The target was RsfS, the ribosomal silencing factor, from Chloroflexota. Its site comprised strands bearing aromatic and aliphatic side chains, together with helices and a loop rich in polar and charged residues.

Target sequence: MQWDCYYYGHRGTSLVLRLESLDAAHEAVDIITRMMGESIVLLDLQGISIISDFYVIATGTSERHLKAMARAIADNTVLKRRAVVRSLDEQAQSGWVLLDLGDVMVHLFMSVQRDRYSLEELWSEGKVVLRMQ

Starting antibody Fv: VH: QVQLVQSGAEVKKPGASVKVSCKASGYSFFFSVVHWVRQAPGQGLEWMGYIIPILGAAKYNEKFRGKATMTSDTSASTAYMELSSLRSDDTAVYYCARQLIHGNSLDYWGQGTTVTVSS VL: DIVMTQSPSTLSASVGDRVTITCKASQDVSNEFAWYQQKPGKAPKLLISDATTLQSGVPSRFSGSGSGTEFTLTISSLQPDDFATYFCQQSKGGRFTFGQGTKLEIK

Structure prediction before any mutation:
């Protein structure tokens, strides 16, 4: 029994997999914080979203800042095995960079795009785990 | 070539429901926004809402909340809009239209789906 | 809710005329604004995005101007292909609204 919980990692239903996803979300928050990302929000969407369990949402000040934060997350030793980064230059130019970490999605916005999409309002039923300025 | 192809015309009785499909090709469906716009006979364009396939999330014009349900199937590159409890004043052409994730306008449109609600 | 009001509702003109259509927003929409052309039985076609940016394949006789609350679509020399209905649209805050339309008819 104990062995199956820790070694199997099968189909995201165990407590261990949920803690891993939350830990990954917090690691992303820590990286964004160290890189001076602004207005950081961690949303718990378990049972609400069929695609992701957690969102990390943050604001950057420039295209270059979005790219830097995205690369730091994607290159992190804990997160890199999860991370999928698509068309980073194009996304950063658009003012919205999305990093797919499996059960965690990281959304890095310029302020105009963050206001346009208002993901916190879109997912108003989600639980705010963390909010930082 | 960017293309949005909608399902065919529907004739429905009041109280029924209808599900309109919008199949996308020639671009990244996943990193886009699909809007639904209706046009009643002889009338203007009315924005109904959108679906963001990468998020699996929809935003609605409040007029259509509870009337319309917008979903997507990213593996099929297809957006759907279901209308429930149809009334005669739901008779219209329903368009899907693409917004690029970084854009704010509707640059490619489906051909439209005519929904006729009559007894 | 941002209301978009077009004027005129109907415009009769001849080939070669210079035509202007005006759209007023009830609130400041900055440049989050577009113009569309629709011919009978067809889907709308995007002409101008961001108030002034001409879309690829749209003839240079079309131009857009304005920002904030007042916007203008101009056709410098009307061609037979330009007889259609024109709609303005705002997208501020990710909430879209269309103007009521302007029908451009041959005189």
């Amino acid at each position: 029994m104990q062995w199956d919980c820790y070694y199997y990692g099968h189909r995201g239903t165990s407590l261990v997999l949920r803690l891993e996803s939350l830990d990954a979300a917090h690691e992303a928050v820590d990286i964004i914080t160290r890189m001076m990302g602004e207005s950081i929000v961690l949303l718990d969407l378990q049972g609400i979203s069929i695609i992701s369990d957690f969102y990390v949402i943050a604001t950057g000040t420039s295209e270059r800042h979005l790219k830097a934060m995205a690369r730091a997350i994607a290159d992190n030793t804990v997160l890199k095995r999860r991370a999928v980064v698509r068309s980073l230059d194009e996304q950063a130019q658009s003012g919205w960079v999305l990093l797919d970490l499996g059960d965690v999605m990281v959304h890095l916005f310029m302020s105009v795009q963050r206001d346009r999409y208002s993901l916190e309002e879109l997912w108003s039923e989600g639980k705010v785990v963390l909010r930082m300025q | 070539q960017v293309q949005l192809v909608q399902s065919g015309a529907e004739v429905k009785k009041p109280g029924a429901s209808v599900k309109v499909s919008c199949k996308a090709s020639g671009y990244s469906f996943f990193f886009s926004v699909v809007h639904w716009v209706r046009q009643a006979p002889g009338q203007g364009l009315e924005w109904m809402g959108y679906i963001i396939p990468i998020l699996g999330a929809a935003k609605y014009n409040e007029k259509f909340r509870g009337k319309a349900t917008m979903t997507s199937d990213t593996s099929a590159s297809t957006a759907y809009m279901e209308l429930s409890s149809l009334r005669s004043d739901d008779t219209a052409v329903y368009y899907c239209a693409r917004q690029l994730i970084h854009g704010n306008s509707l640059d490619y449109w489906g051909q439209g789906t005519t929904v006729t609600v009559s007894s | 809710d941002i209301v978009m009001t077009q004027s005129p509702s109907t415009l009769s003109a001849s080939v070669g005329d210079r035509v202007t259509i005006t759209c007023k927003a009830s609130q400041d929409v900055s440049n989050e604004f577009a113009w569309y052309q629709q011919k009978p039985g067809k889907a709308p076609k995007l002409l101008i995005s961001d108030a002034t940016t001409l879309q690829s394949g749209v003839p240079s006789r079309f131009s857009g101007s304005g920002s904030g609350t007042e916007f203008t679509l101009t056709i410098s020399s009307l061609q037979p292909d330009d007889f259609a209905t024109y709609f303005c649209q705002q997208s501020k805050g990710g909430r879209f609204t269309f103007g009521q339309g302007t029908k451009l008819e041959i005189k």

All structures and binding outcomes described here were computed, and none was tested by experiment. Binder residues carry the prefix H: (heavy chain) or L: (light chain), target residues carry none, and numbering is sequential along each chain.

The first variant examined was H:Val33Trp, at a CDR-H1 valine that only grazed Tyr117. Predicted binding was diminished relative to the start, which remained the working design. No reliable complex could be modelled, perhaps because the indole needed more room than this position offered.

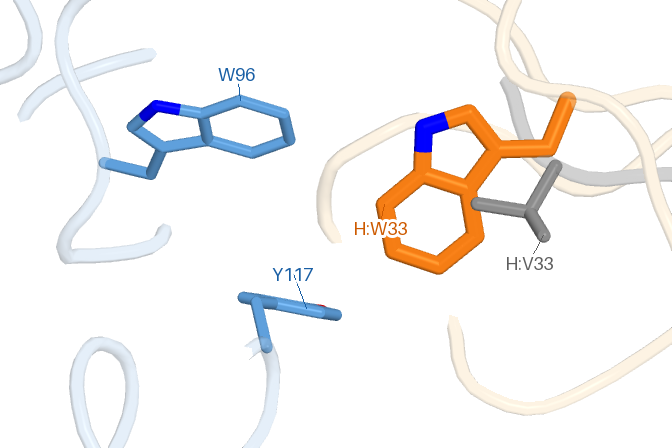
H:Val33Trp beside Trp96 and Tyr117, with the old side chain in gray, the new one in orange and target residues in blue. Dashes in these pictures mark polar contacts in a single prediction; some don't hold up in repeat predictions, and the text doesn't count them.

H:Ala58Phe replaced a CDR-H2 alanine in marginal contact with Leu122. The computed association was disfavored relative to the working design. The binder could not be placed with confidence, so it could only be inferred that the ring was too bulky.

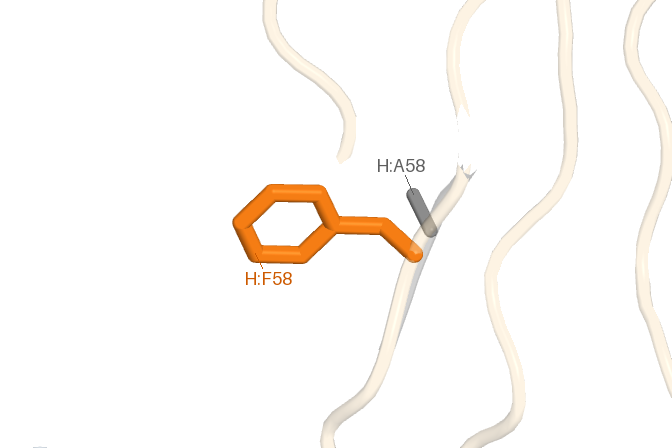
H:Ala58Phe, with no target residue near enough to be drawn.

The next variant combined H:Phe31Gln in CDR-H1 with H:His102Ser in CDR-H3. The phenylalanine had rested against Arg86 and Gln91, and the histidine against Ser94. This variant showed improved predicted binding and became the working design. H:Gln31 lay against Glu90 and hydrogen-bonded to it, while H:Ser102 kept the contact with Ser94. Elsewhere, H:Leu55 reached His107 and H:Ile101 settled against Tyr117. An amide plausibly suited the polar helix better than a phenyl ring, although neither substitution was tested alone.

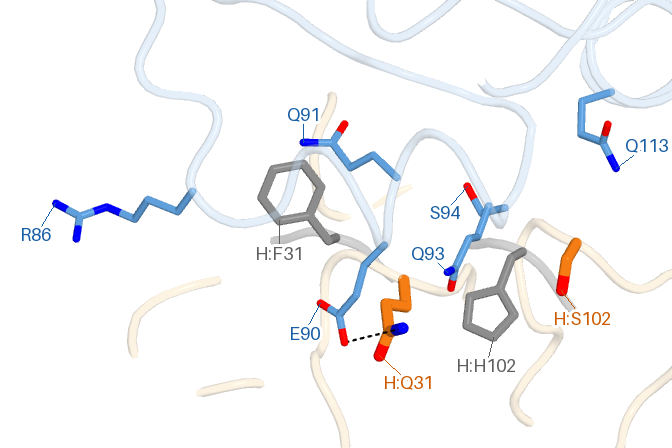
H:Phe31Gln and H:His102Ser with Arg86, Glu90, Gln91 and Ser94.

H:Ile54Trp and H:Ile101Gln replaced two isoleucines. The first, in CDR-H2, had touched Leu98. The second, in CDR-H3, had nestled among Ser94, Trp96 and Tyr117, with backbone hydrogen bonds to Arg116 and Tyr117. Introducing the pair greatly decreased predicted affinity, and no credible bound structure emerged. Crowding near Leu98 or the loss of a nonpolar partner for the aromatic rings could have been responsible.

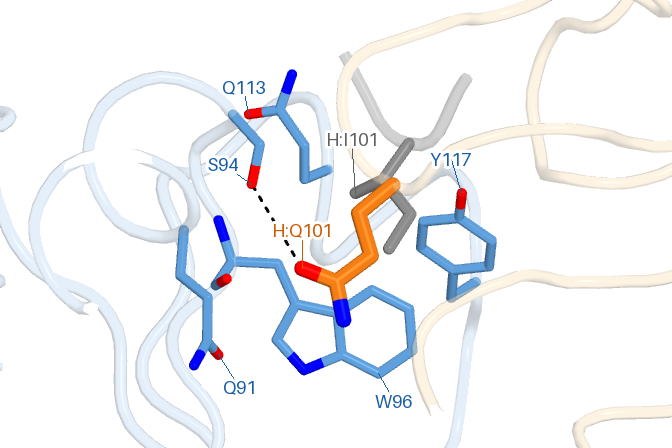
H:Ile101Gln with Ser94, Trp96, Gln113 and Tyr117.

H:Leu55Asp changed a CDR-H2 leucine that lay against Trp96 and His107. The substitution was predicted to be strongly affinity-reducing, and the binding geometry became uncertain. A carboxylate is costly to remove from water and probably made a poor replacement for hydrocarbon beside the indole of Trp96.

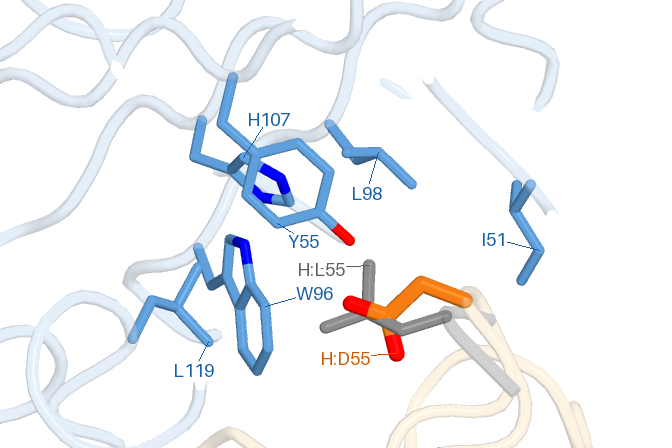
H:Leu55Asp superimposed on the earlier design's pose, near Tyr55, Trp96, Leu98 and His107.

H:Ile54Lys was examined next, at the isoleucine that contacted Leu98. Modelled binding was greatly enhanced, and the lysine was carried forward. It touched both Trp96 and Leu98 and formed hydrogen bonds to Gln91 and the backbone of Trp96. H:Gln31 gained contact with Gln91, while H:Leu55 lost His107. The likely explanation lay in the two parts of lysine: its methylene chain preserved nonpolar contact while its terminal amine reached acceptors that an isoleucine side chain could not use.

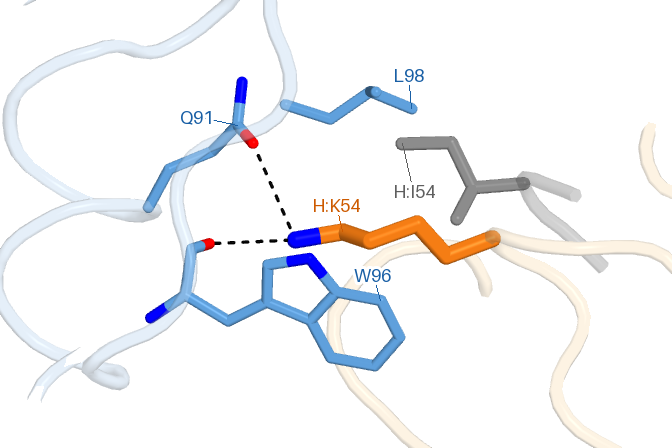
H:Ile54Lys with Gln91, Trp96 and Leu98.

H:Lys54Ile with H:Leu55Phe exchanged that lysine and the neighboring leucine, both in contact with Trp96. For this binder, the computed association was strongly disfavored relative to the working design, and no dependable pose was found. Giving up the lysine's hydrogen bonds may have sufficed to explain the decline, so the phenylalanine's own effect remained unresolved.

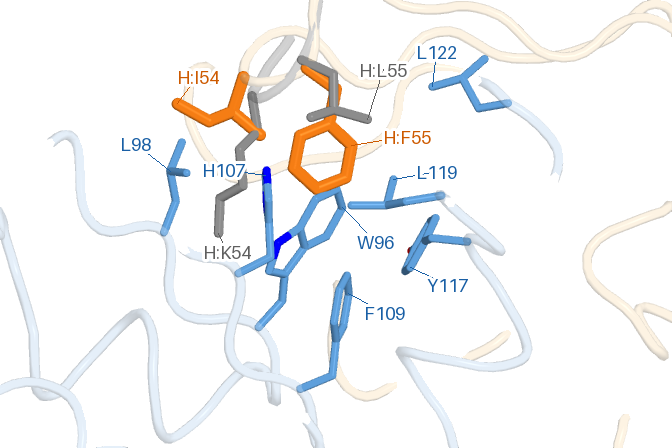
H:Lys54Ile and H:Leu55Phe superimposed on the earlier design's pose, near Trp96, Leu98, His107 and Tyr117.

H:Leu55Ile swapped the leucine on Trp96 for its isomer. The variant showed improved predicted binding and became the working design. Isoleucine touched the same tryptophan, so the contacts did not explain the gain. Branching closer to the backbone may have given a better fit.

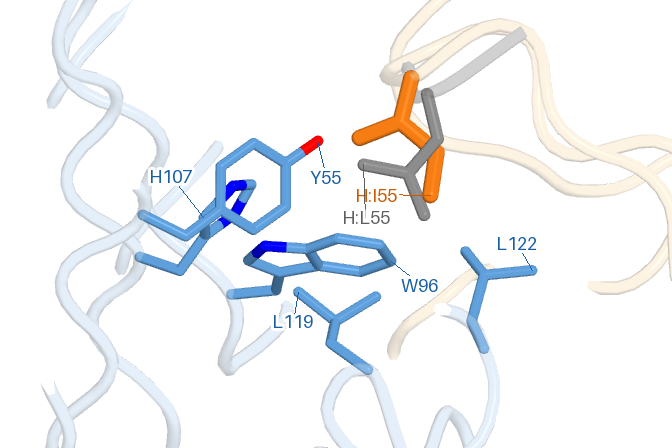
H:Leu55Ile with Tyr55, Trp96, His107, Leu119 and Leu122.

H:Phe30Gly removed a CDR-H1 ring that leaned on Arg86 and Gln91. Introducing it left predicted affinity about the same, and the phenylalanine was retained. Glycine made no persistent contact with the target, and H:Gln99 lost its hydrogen bond to Tyr117. These interactions apparently contributed little on balance.

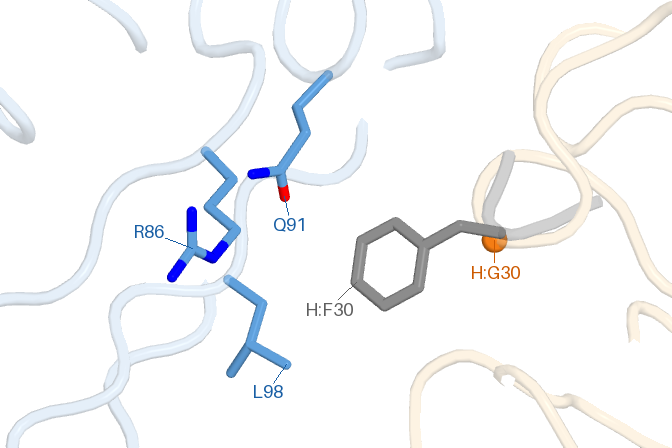
H:Phe30Gly with Arg86, Gln91 and Leu98.

H:Ser28Lys lengthened a CDR-H1 residue that just brushed Glu90. It was predicted to be roughly affinity-neutral and was not adopted. The lysine lay against Glu90, formed a salt bridge with it and hydrogen-bonded to Ser87. The cost of desolvating and ordering a flexible, charged side chain may have cancelled the benefit.

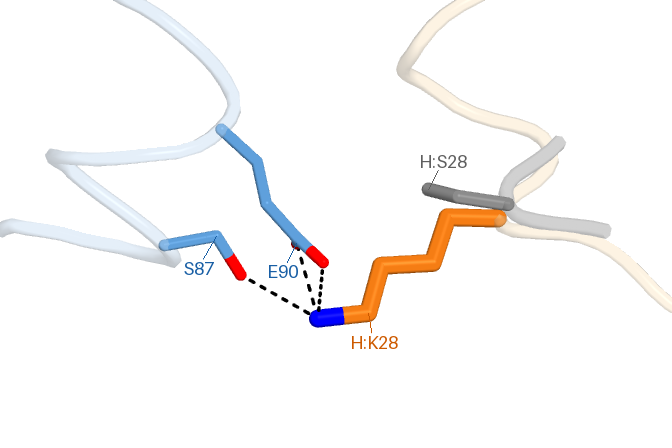
H:Ser28Lys with Ser87 and Glu90.

H:Gln31Asn and H:Ile52Leu were examined together. The glutamine had contacted Glu90 and Gln91, and the CDR-H2 isoleucine had contacted Trp96. Modelled binding was essentially unaffected, and the working design stood. H:Asn31 touched Gln91 and hydrogen-bonded to Ser94 and the backbone of Glu90, while H:Leu52 met Trp3, Trp96 and Tyr117. The backbone hydrogen bond of H:Ile101, by then directed to Gln113, moved to Tyr117. Both substitutions conserved side-chain chemistry and seemed to yield an equivalent arrangement.

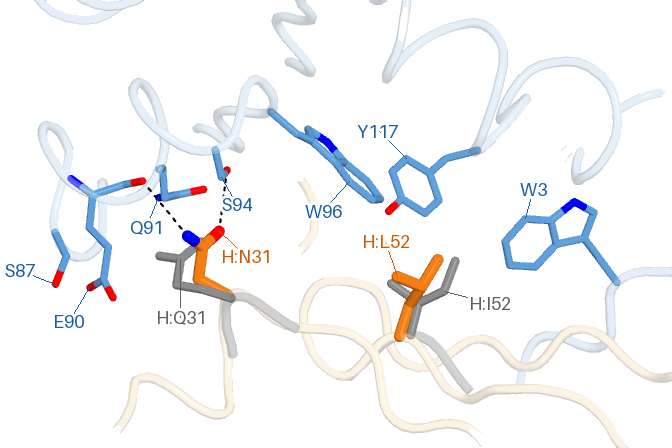
H:Gln31Asn and H:Ile52Leu with Trp3, Glu90, Gln91, Ser94, Trp96 and Tyr117.

H:Ile55Trp and H:Lys59Phe placed aromatic rings in CDR-H2, where the isoleucine had rested on Trp96 and the lysine had scarcely reached Arg116. The pair was predicted to be strongly affinity-reducing. H:Trp55 spread across Tyr55, Ile57, Trp96, His107, Leu122 and Trp123, its backbone hydrogen-bonding to Tyr55, and H:Phe59 met Ser118 and Glu121. However, L:Glu32 lost its salt bridge to Arg116, H:Ala57 left Leu122, and the backbone of H:Ile101 traded Gln113 for Tyr117. One or both rings may have won their contacts by displacing the rest of the interface.

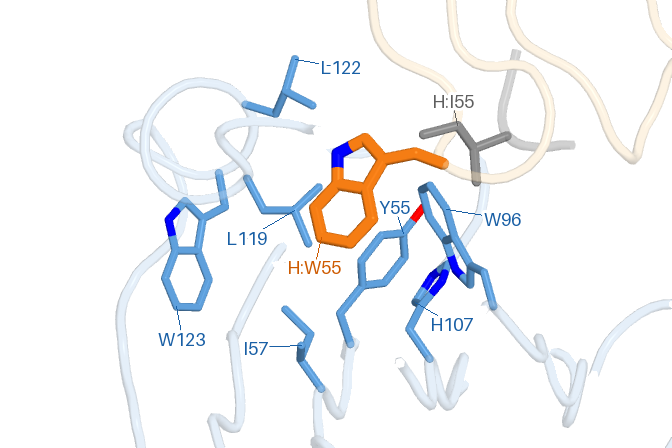
H:Ile55Trp with Tyr55, Ile57, Trp96, His107, Leu122 and Trp123.

H:Gln31Pro replaced the glutamine lying along Glu90 and Gln91. The computed association was disfavored relative to the working design. Proline made only glancing contact with Gln91, although H:Ser28 gained a hydrogen bond to Glu90. Reduced contact with the helix, or proline's constraint on the loop, offered plausible reasons.

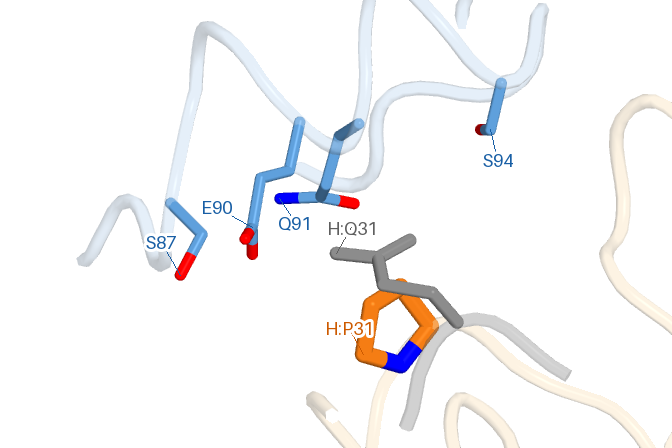
H:Gln31Pro with Ser87, Glu90, Gln91 and Ser94.

H:Lys54Trp with H:Ser102Gln altered the lysine that engaged Gln91, Trp96 and Leu98, and the serine that touched Ser94. The variant showed reduced predicted binding. Both new residues kept those neighbors, but the lysine's hydrogen bonds were gone. H:Phe30 also lost Arg86, H:Gln31 lost Glu90, and the backbone of H:Ile101 again switched from Gln113 to Tyr117. The result was consistent with a need for the amine at H:54, though the glutamine could have contributed.

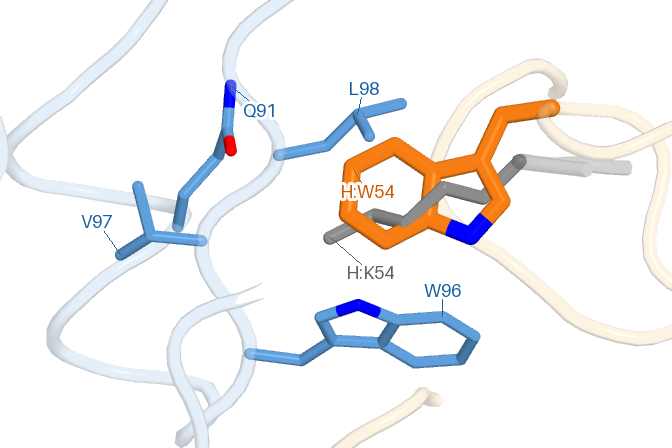
H:Lys54Trp with Gln91, Trp96, Val97 and Leu98.

H:Gln31Lys and H:Ile101Glu put charges at positions that had faced, respectively, Glu90 and Gln91, and Ser94, Trp96 and Tyr117. Introducing them greatly decreased predicted affinity and left no trustworthy model of the complex. Burying a carboxylate against aromatic rings was a likely penalty, but its effect could not be separated from that of the lysine.

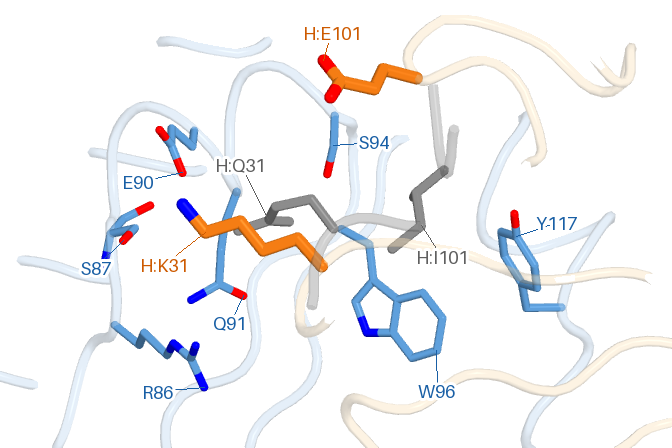
H:Gln31Lys and H:Ile101Glu superimposed on the earlier design's pose, near Glu90, Gln91, Ser94, Trp96 and Tyr117.

The best design of the series carried H:Phe31Gln, H:Ile54Lys, H:Leu55Ile and H:His102Ser. Its predicted binding was far better than that of the start, and its interface was modelled with confidence.

Final sequence: VH: QVQLVQSGAEVKKPGASVKVSCKASGYSFFQSVVHWVRQAPGQGLEWMGYIIPKIGAAKYNEKFRGKATMTSDTSASTAYMELSSLRSDDTAVYYCARQLISGNSLDYWGQGTTVTVSS VL: DIVMTQSPSTLSASVGDRVTITCKASQDVSNEFAWYQQKPGKAPKLLISDATTLQSGVPSRFSGSGSGTEFTLTISSLQPDDFATYFCQQSKGGRFTFGQGTKLEIK

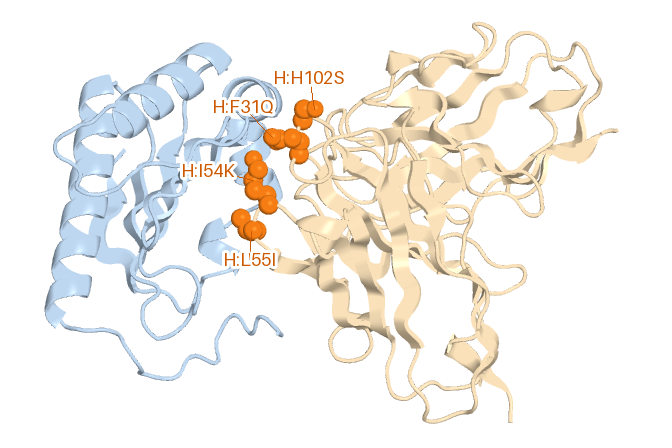
The final complex, with the target in pale blue, the binder in pale orange and side chains that differ from the start as orange spheres.

Overall, the predictions favored aliphatic side chains around Trp96, supplied by H:Ile52, H:Ile55 and H:Ile101, with isoleucine preferred to leucine at H:55. The clearest gain came from lysine at H:54, which covered Trp96 and Leu98 while hydrogen-bonding to Gln91 and the target backbone. Along the helix from Glu90 to Ser94, an amide at H:31 and serine at H:102 were favored as a pair. H:Val33 and H:Gln99 met Tyr117, while L:Glu32 and the backbone of H:Gly103 held Arg116. The ring at H:30 and an added salt bridge at H:28 made little difference.

The predictions argued against large aromatics at H:33 and H:58, aspartate at H:55 and proline at H:31. Less firmly, because the evidence came from paired substitutions, they also disfavored aromatics at H:54 and H:55 and polar or acidic residues at H:101. Matching the size and chemistry of each side chain to its surroundings appeared to matter more than adding contacts.